The target was a CheY-like chemotaxis protein from Amorphus, possibly a single domain of it.

Target sequence: MAPFKILMCDDEAEIVEELSEFFNEHGWEVRLCHNTVDAKRLLVEGPRPDLLLTDLRLDDRDGTSLIAFAQALPKEMRPQLHAIMTGYVIEDTTADDLGADVLYLKPVDPVALLNDVERRLAI

Starting minibinder sequence: MSILEKLKEALKKFPIYRSVEYEDNRVIVYVARSKDAKARYKIAFAVRDILKENGLPGVTIIIEIAKQ

Backbone model:
């Protein structure tokens, strides 16, 4: 069975590294990015991720503009599942979380996250 | 009243609310898709407030679009 692929986008390197290691240990192929420009480039270049997981507070734009970009891609380039992780304070919330399939409110237990995304991707 | 019953009662007021589960140290709220970008966040914070008030601050909160 081919491994699940995640594109993980967050500007907090320590959190991303820990979560990346966890997913990798559980058989996922992980690609990391820290800003929207790199994320969009990776989505276009491929390979297509099964999961796009992004934070709303990504440096050059909030994560929901990335979701809109990903949802507009041709089907063969489009992630299967679009997820947002967001922090406690979201009063400056983007209007563009409408394309996301799931929202995880930080802090997120890595085990709970992995189980939920695998459930949603499973056959 | 159990935590699950408290959650169901509080969440009924949200038009996009469909159902809620609590298991394995996580709460999953299933919702309809909405054009109101803040609708899911309002639900997430309502859940967080209820969990905090009931001594469960470490429970993971997940808001998912219900399958059609």
């Amino acid at each position: 069975m081919a491994p699940f692929k995640i594109l993980m986008c967050d500007d907090e390197a320590e959190i991303v590294e820990e979560l990346s290691e966890f997913f990798n240990e559980h058989g996922w192929e992980v690609r990391l990015c820290h800003n929207t420009v790199d994320a969009k480039r990776l989505l276009v270049e491929g390979p297509r991720p099964d999961l796009l997981l992004t934070d709303l507070r990504l440096d050059d734009r909030d994560g929901t503009s990335l979701i809109a970009f990903a949802q507009a891609l041709p089907k063969e380039m489009r992630p299967q599942l679009h997820a947002i992780m967001t922090g406690y304070v979201i009063e400056d919330t983007t209007a563009d979380d409408l394309g996301a399939d799931v929202l995880y409110l930080k802090p997120v237990d890595p085990v709970a996250l992995l189980n939920d995304v695998e459930r949603r991707l499973a056959i | 009243m159990s935590i699950l019953e408290k959650l169901k009662e509080a969440l009924k007021k949200f038009p996009i609310y469909r159902s809620v589960e609590y298991e394995d140290n996580r709460v999953i709220v299933y919702v309809a898709r909405s054009k109101d970008a803040k609708a899911r966040y309002k639900i997430a914070f309502a859940v967080r407030d209820i969990l905090k008030e009931n001594g469960l601050p470490g429970v993971t909160i997940i808001i998912e679009i219900a399958k059609q």

All structures and effects on binding were computed, not measured.

## Mutant 1

The binder received Arg26Gln, Ile61Arg and Ile62Tyr. Arg26 had lain near the like-charged target Arg119. In the binder's third strand, Ile61 had paired backbones with target Leu105 and packed against it, while Ile62 had contacted target Tyr104 and Asp116. The mutant ranked far worse than the starting design and could not be docked reliably. Larger side chains may have disturbed the strand pairing.

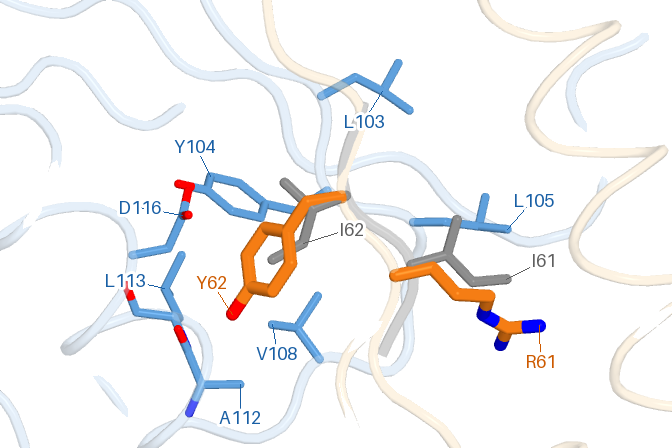
Ile61Arg and Ile62Tyr, overlaid on the earlier pose near target Tyr104, Leu105 and Asp116, with old side chains gray, new ones orange and target residues blue. Here and below, any dashes link polar atoms that lie close in one sampled model; a bond that most other predictions lack is treated as absent in the text.

## Mutant 2

Ala37Pro and Ala46Leu altered the binder's second helix, and Ile65Pro its third strand. Ala37 had rested against target Ala95, Ala46 had no consistent partner, and Ile65 had paired backbones with target Asp101. The calculation strongly disfavored this combination and gave no dependable complex. Proline lacks a backbone amide hydrogen, so either the helix or the strand pairing could have suffered.

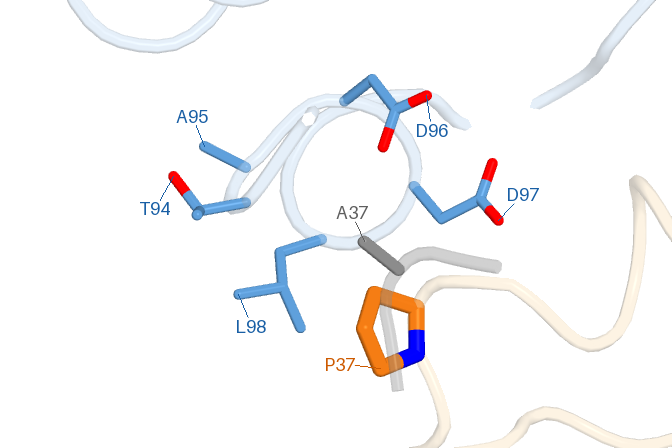
Ala37Pro beside target residues Thr94 to Leu98.

## Mutant 3

Arg33Leu replaced a binder loop residue that had formed a salt bridge with target Asp101 and a hydrogen bond to the target Leu98 backbone. The mutant ranked about the same and was not kept. Leu33 only grazed Leu98, and binder Ile65 stopped packing against Asp101, while binder Arg26 gained a salt bridge to target Asp116. The original polar contacts were apparently dispensable or offset by this gain.

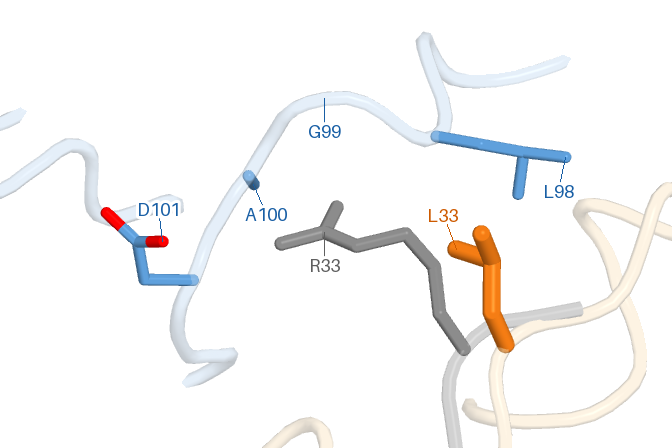
Arg33Leu near target Leu98 and Asp101.

## Mutant 4

In the binder's second helix, Arg40Tyr changed a residue that had hydrogen-bonded to the backbones of target Asp97 and Ala100. This mutant was predicted to bind far better and became the current lead.

Tyr40 itself made only slight contact with target Leu103. Elsewhere, binder Arg26 gained a salt bridge to target Asp116, and binder Arg33 and Ile65 engaged target Ala100, although Arg33 lost its bridge to Asp101. Binder Glu64 no longer lay near the like-charged Asp116. An aromatic ring may have suited this partly hydrophobic surface and let neighboring residues settle, but its direct contacts did not explain so large a gain.

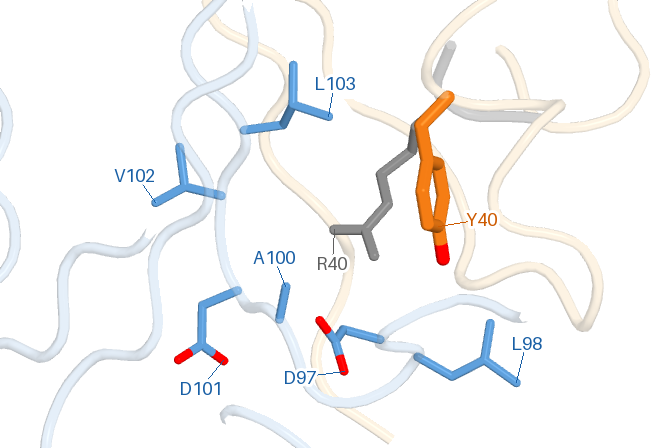
Arg40Tyr among target Asp97, Leu98, Ala100 and Leu103.

## Mutant 5

Asp36Tyr changed a binder loop residue that had scarcely reached target Leu98. It was inferior to the current lead by the score. Tyr36 packed against target Ala95, and binder Ala37 and Tyr40 against Leu98, while binder Ile65 lost contact with target Ala100. The added packing brought no net benefit, and the contacts offered no clear reason.

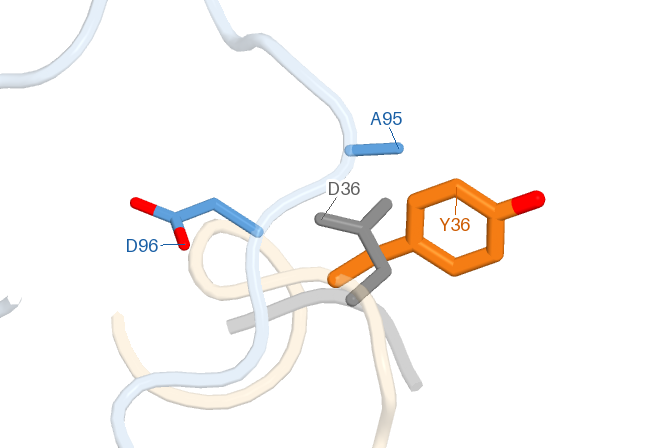
Asp36Tyr next to target Ala95 and Asp96.

## Mutant 6

Ile61Leu, Ile63Tyr and Ile65Arg replaced the binder strand residues that had paired with target Leu105, Leu103 and Asp101, respectively. The mutant ranked far worse, and its placement on the target was uncertain. Each substitution removed a β-branched side chain, a type that favors extended backbones, which may have weakened the shared sheet.

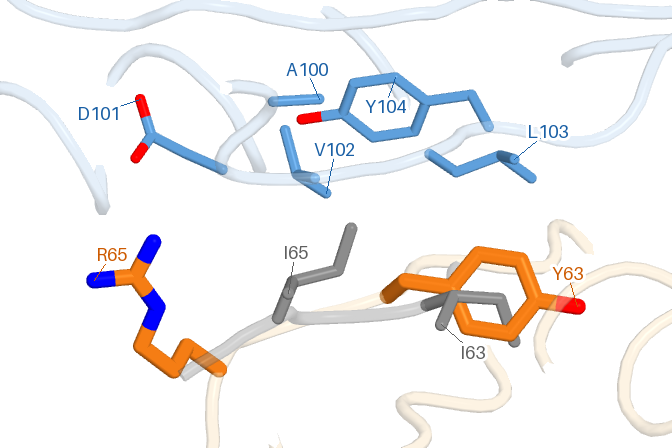
Ile63Tyr and Ile65Arg, overlaid on the earlier pose along target Ala100 to Tyr104.

## Mutant 7

This mutant combined Arg26Glu, Arg33Tyr and Tyr41Thr. Binder Arg26 had formed a salt bridge with target Asp116, Arg33 had bonded to the target backbone at Leu98 and Ala100, and Tyr41 had packed against target Leu56, Thr86 and Leu103. The set was predicted to destabilize the complex greatly, and no reliable arrangement emerged. Loss of the ring at 41 and repulsion between Glu26 and Asp116 were both plausible causes.

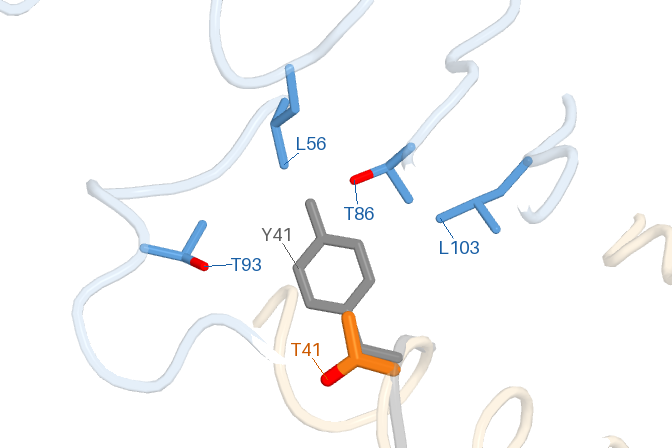
Tyr41Thr, overlaid on the earlier pose near target Leu56, Thr86 and Leu103.

## Mutant 8

The binder substitutions were Tyr40Phe, Ala44Asp and Ile63Val. Tyr40 had lightly touched target Leu103, Ala44 had grazed both Leu103 and Leu105, and Ile63 had paired with Leu103. Predicted binding was far worse, without a trustworthy model of the complex. A carboxylate at 44 facing these leucines was the likeliest liability, although it was not tested alone.

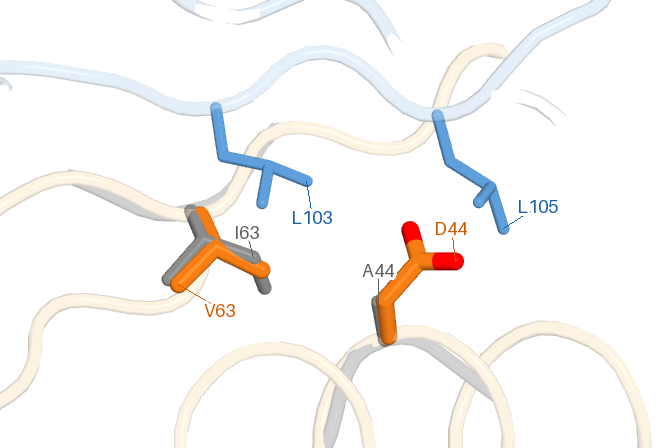
Ala44Asp and Ile63Val, overlaid on the earlier pose beside target Leu103 and Leu105.

## Mutant 9

Arg26Gln, Lys35Glu and Lys67Met each removed a positive charge from the binder. Arg26 and Lys67 had formed salt bridges with target Asp116 and Asp101, respectively, and Lys35 had brushed target Asp96 and Leu98. The mutant was far inferior by the score and had no well-defined binding mode. A more negative binder may have been a poor match for this aspartate-rich surface.

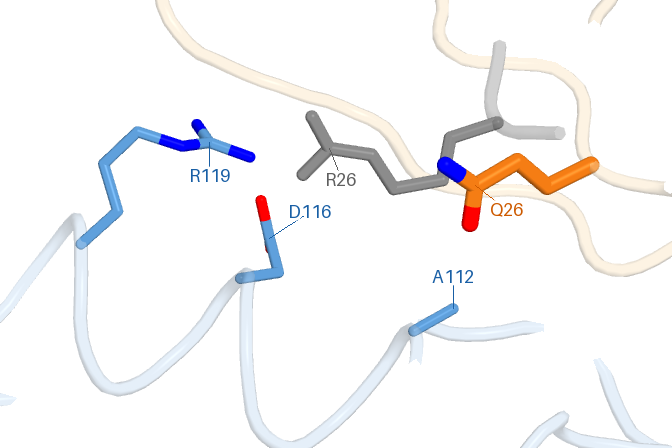
Arg26Gln near target Ala112, Asp116 and Arg119.

## Mutant 10

Ala44Leu, Phe45Tyr and Ile65Met were introduced together. Binder Ala44 had grazed target Leu103 and Leu105, Phe45 had packed against target Tyr88, Val89 and Leu105, and Ile65 had contacted target Ala100 and paired with Asp101. The mutant ranked far worse.

Leu44 packed against both leucines, Tyr45 hydrogen-bonded to the Tyr88 backbone, and Met65 kept the strand pairing while contacting target Leu98. However, binder Tyr41 lost its packing with target Thr86 and Leu103, and binder residues 45 and 48 no longer packed against Leu105. The bulkier residue at 44 may have pushed its helical neighbors away.

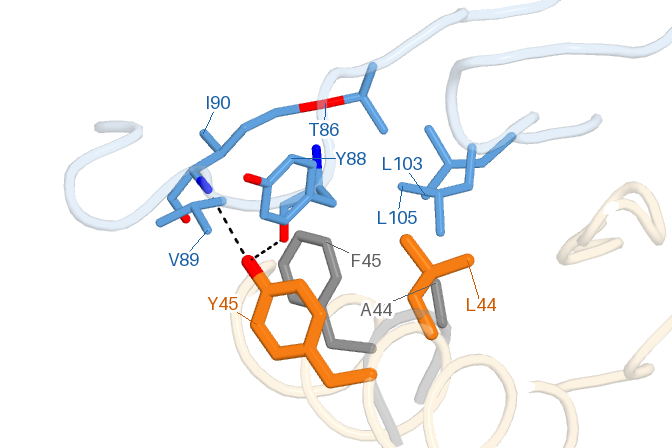
Ala44Leu and Phe45Tyr near target Tyr88, Val89, Leu103 and Leu105.

## Mutant 11

Arg48Val changed a residue in the binder's second helix that had packed against target Leu105. On its own, it was strongly disfavored by the calculation, which could not place the binder with confidence. Valine probably lacked the reach of arginine and is also a poorer helix former. Loss of positive charge may have contributed.

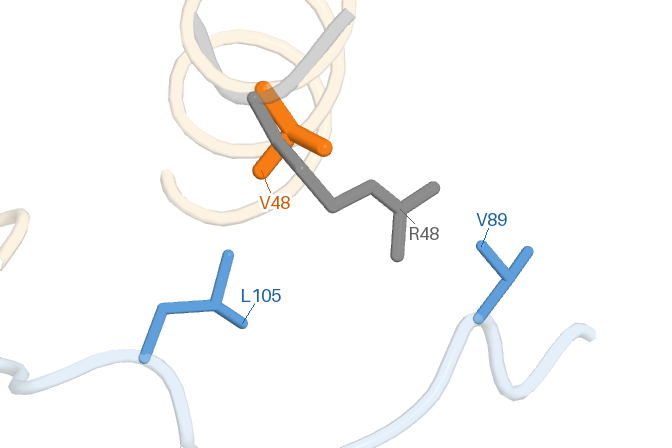
Arg48Val, overlaid on the earlier pose near target Val89 and Leu105.

## Mutant 12

Here Arg48Val was combined with Glu64Leu and Ile65Met. Binder Arg48 had contacted target Leu105, Glu64 had formed a salt bridge with target Arg120, and Ile65 had lain against target Ala100 and Asp101. The mutant was predicted to bind far worse and again lacked a reliable pose. Because Arg48Val alone had done the same, little could be inferred about the other substitutions.

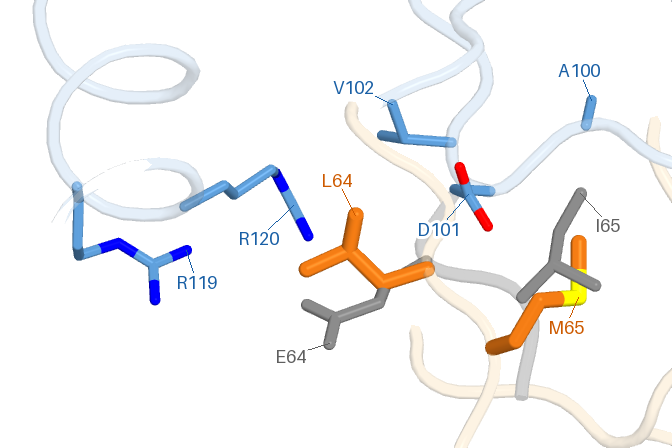
Glu64Leu and Ile65Met, overlaid on the earlier pose near target Asp101, Arg119 and Arg120.

## Mutant 13

The binder received Arg26Ala, Ser34Thr and Ile63Val. Arg26 had contacted target Ala112 and Asp116 while lying close to Arg119, Ser34 had brushed target Leu98, and Ile63 had paired with target Leu103. The mutant ranked better and became the current lead, with all three substitutions carried forward.

Val63 preserved the pairing and packing with Leu103, while Ala26 and Thr34 only skimmed target Ala112 and Asp97, respectively. Binder Ala37 and Tyr40 gained packing with Leu98, and binder Thr60 with target Val108, although Ile65 lost Ala100. Relief of repulsion from Arg119 or a closer strand fit may have helped, but neither was isolated. The result also suggested that Ile63Val alone had not caused the drop in mutant 8.

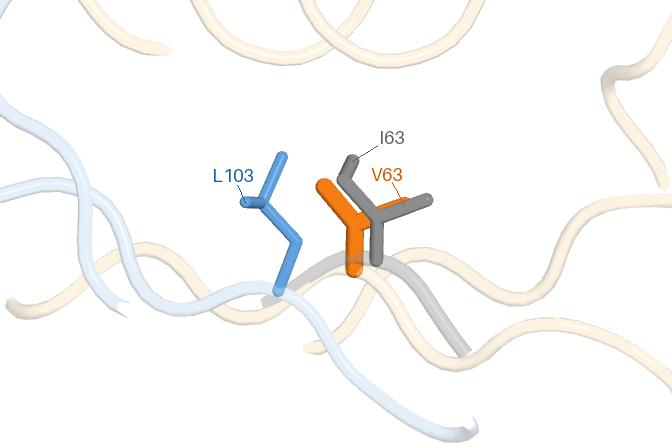
Ile63Val against target Leu103.

## Mutant 14

Ile28Leu, Ile61Glu and Gln68Leu were made in the binder. Ile28 had marginal contact with target Asp116 and Arg119, and Gln68 with target Asp97, whereas Ile61 had paired with and packed against target Leu105. By the score the mutant was far inferior, and its docking was unresolved. A charge at 61, against a hydrophobic partner, was the most plausible cause.

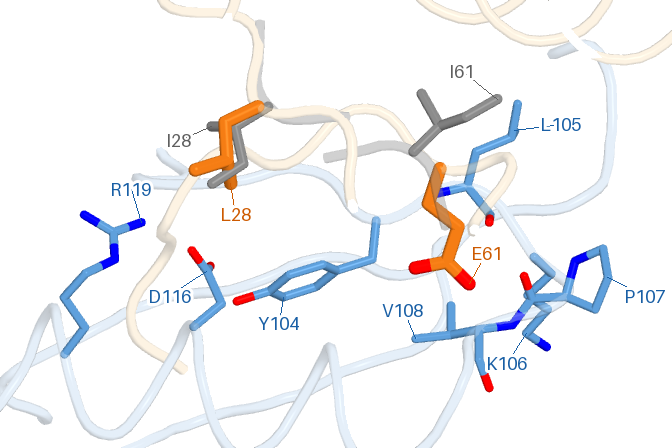
Ile28Leu and Ile61Glu, overlaid on the earlier pose near target Leu105, Asp116 and Arg119.

## Mutant 15

Ala37Lys lengthened a residue in the binder's second helix that had packed against target Leu98. The substitution was predicted to destabilize the complex. Lys37 nevertheless formed a salt bridge with target Asp92 and packed against Asp97 and Leu98. The contacts did not explain the decline, although the bridge may not have repaid the cost of desolvating and ordering a lysine.

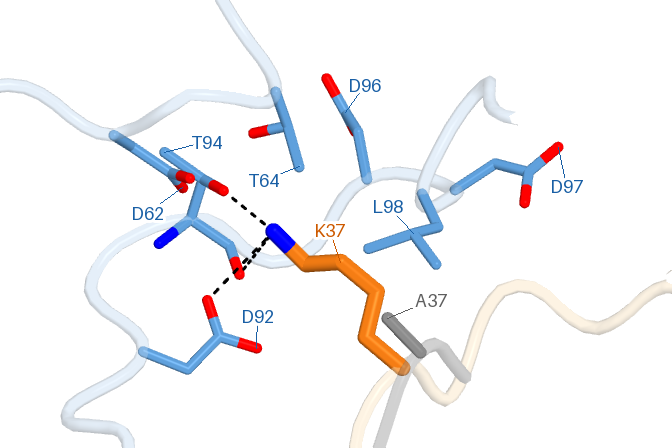
Ala37Lys near target Asp92, Asp97 and Leu98.

## Mutant 16

This mutant carried Thr34Ser, restoring the original residue, along with Ala37Arg and Ile61Val. Binder Thr34 had skimmed target Asp97, Ala37 had rested on target Leu98, and Ile61 had paired with target Leu105. The calculation favored the mutant, which became the current lead.

Ser34 and Val61 kept their predecessors' contacts. Arg37 formed salt bridges with target Asp62, Asp92 and Asp96, hydrogen-bonded to Thr64 and the Asp96 backbone, and packed against Thr94, Asp96 and Leu98. Binder Asn25, Lys38 and Tyr40 gained hydrogen bonds to target Asp109, the Thr94 backbone and Asp97, respectively. The broad guanidinium group probably suited this acidic cluster better than lysine's amine, although the accompanying substitutions prevented assigning the gain to Arg37 alone.

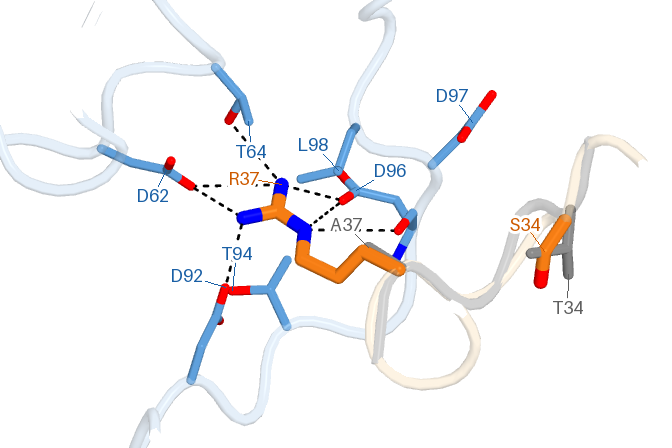
Ala37Arg and Thr34Ser near target Asp62, Asp92, Asp96 and Asp97.

## Mutant 17

The binder substitutions were Tyr40Trp, Arg48Leu and Val63Thr. Tyr40 had hydrogen-bonded to target Asp97 and packed against Leu98, Arg48 had contacted target Leu105, and Val63 had paired with target Leu103. The mutant ranked far worse and yielded no credible complex. Losing the tyrosine hydroxyl, shortening residue 48 or placing a polar group against Leu103 could each have contributed.

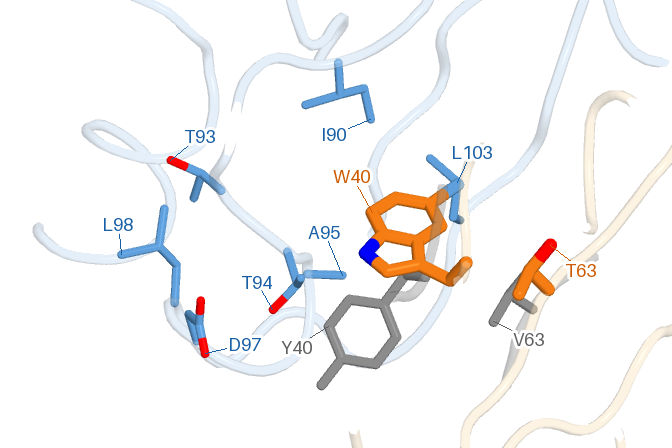
Tyr40Trp and Val63Thr near target Asp97, Leu98 and Leu103.

## Mutant 18

Tyr30Phe, Arg48Leu and Ile65His were combined. Binder Tyr30 had just reached target Arg119, Arg48 had lain against target Leu105, and Ile65 had paired with target Asp101. The complex was predicted to be greatly destabilized, with its geometry left uncertain. This fitted the earlier results of replacing Arg48, though His65 could also have disturbed the strand.

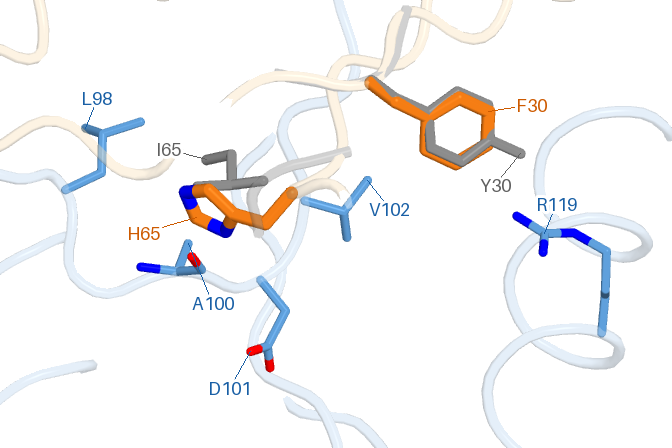
Tyr30Phe and Ile65His, overlaid on the earlier pose near target Asp101 and Arg119.

## Mutant 19

The binder received Asn25Asp, Ala26Gly and Val63Leu. Asn25 had hydrogen-bonded to target Asp109, Ala26 had grazed target Ala112, and Val63 had paired with target Leu103. The calculation strongly disfavored the mutant and found no convincing placement. Asp25 may have repelled Asp109, while glycine and leucine may have supported their strands less well.

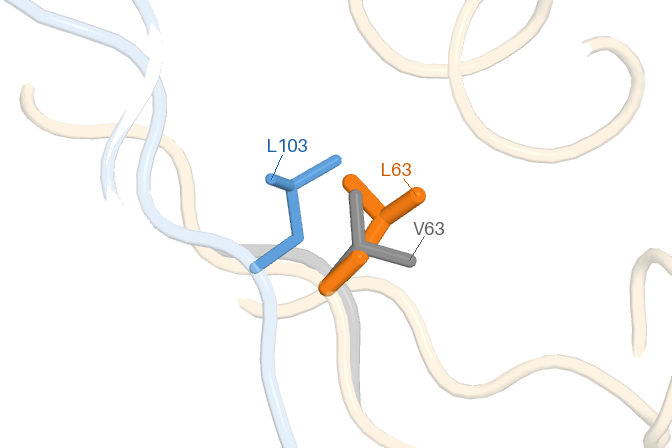
Val63Leu, overlaid on the earlier pose against target Leu103.

## Final design

Mutant 16 was the best overall. It ranked far better than the starting design, had a confidently predicted interface, and carried Arg26Ala, Ala37Arg, Arg40Tyr, Ile61Val and Ile63Val.

Final sequence: MSILEKLKEALKKFPIYRSVEYEDNAVIVYVARSKDRKAYYKIAFAVRDILKENGLPGVTVIVEIAKQ

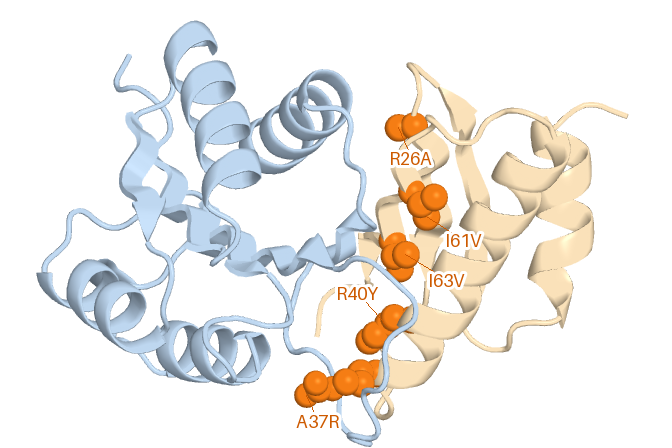
The final complex, with the target pale blue, the binder pale orange and side chains that differ from the start shown as orange spheres.

The predictions favored a binder strand whose positions 61, 63 and 65 paired with target Leu105, Leu103 and Asp101. Hydrophobic, β-branched residues suited it, with valine or isoleucine at 61 and 63 and isoleucine at 65. Between them, binder Ile62 packed against target Tyr104, and Glu64 formed salt bridges with target Arg119 and Arg120.

On the binder helix, the favored arrangement had aromatic residues at 41 and 45 against target Leu56, Leu103, Tyr88 and Val89, with a small alanine at 44. The clearest single-substitution evidence supported tyrosine over arginine at 40, beside target Asp97 and Leu98, and arginine over valine at 48, against Leu105. The target's acidic cluster of Asp62, Asp92 and Asp96 accommodated arginine at binder position 37, whereas lysine alone was disfavored.

The calculations argued against tyrosine at binder position 36 and, less directly, against prolines in the contacting helix or strand, bulky or charged replacements at the pairing positions, and acidic residues facing the target's leucines or aspartates. These last cautions came from combined substitutions, so their individual effects remained uncertain.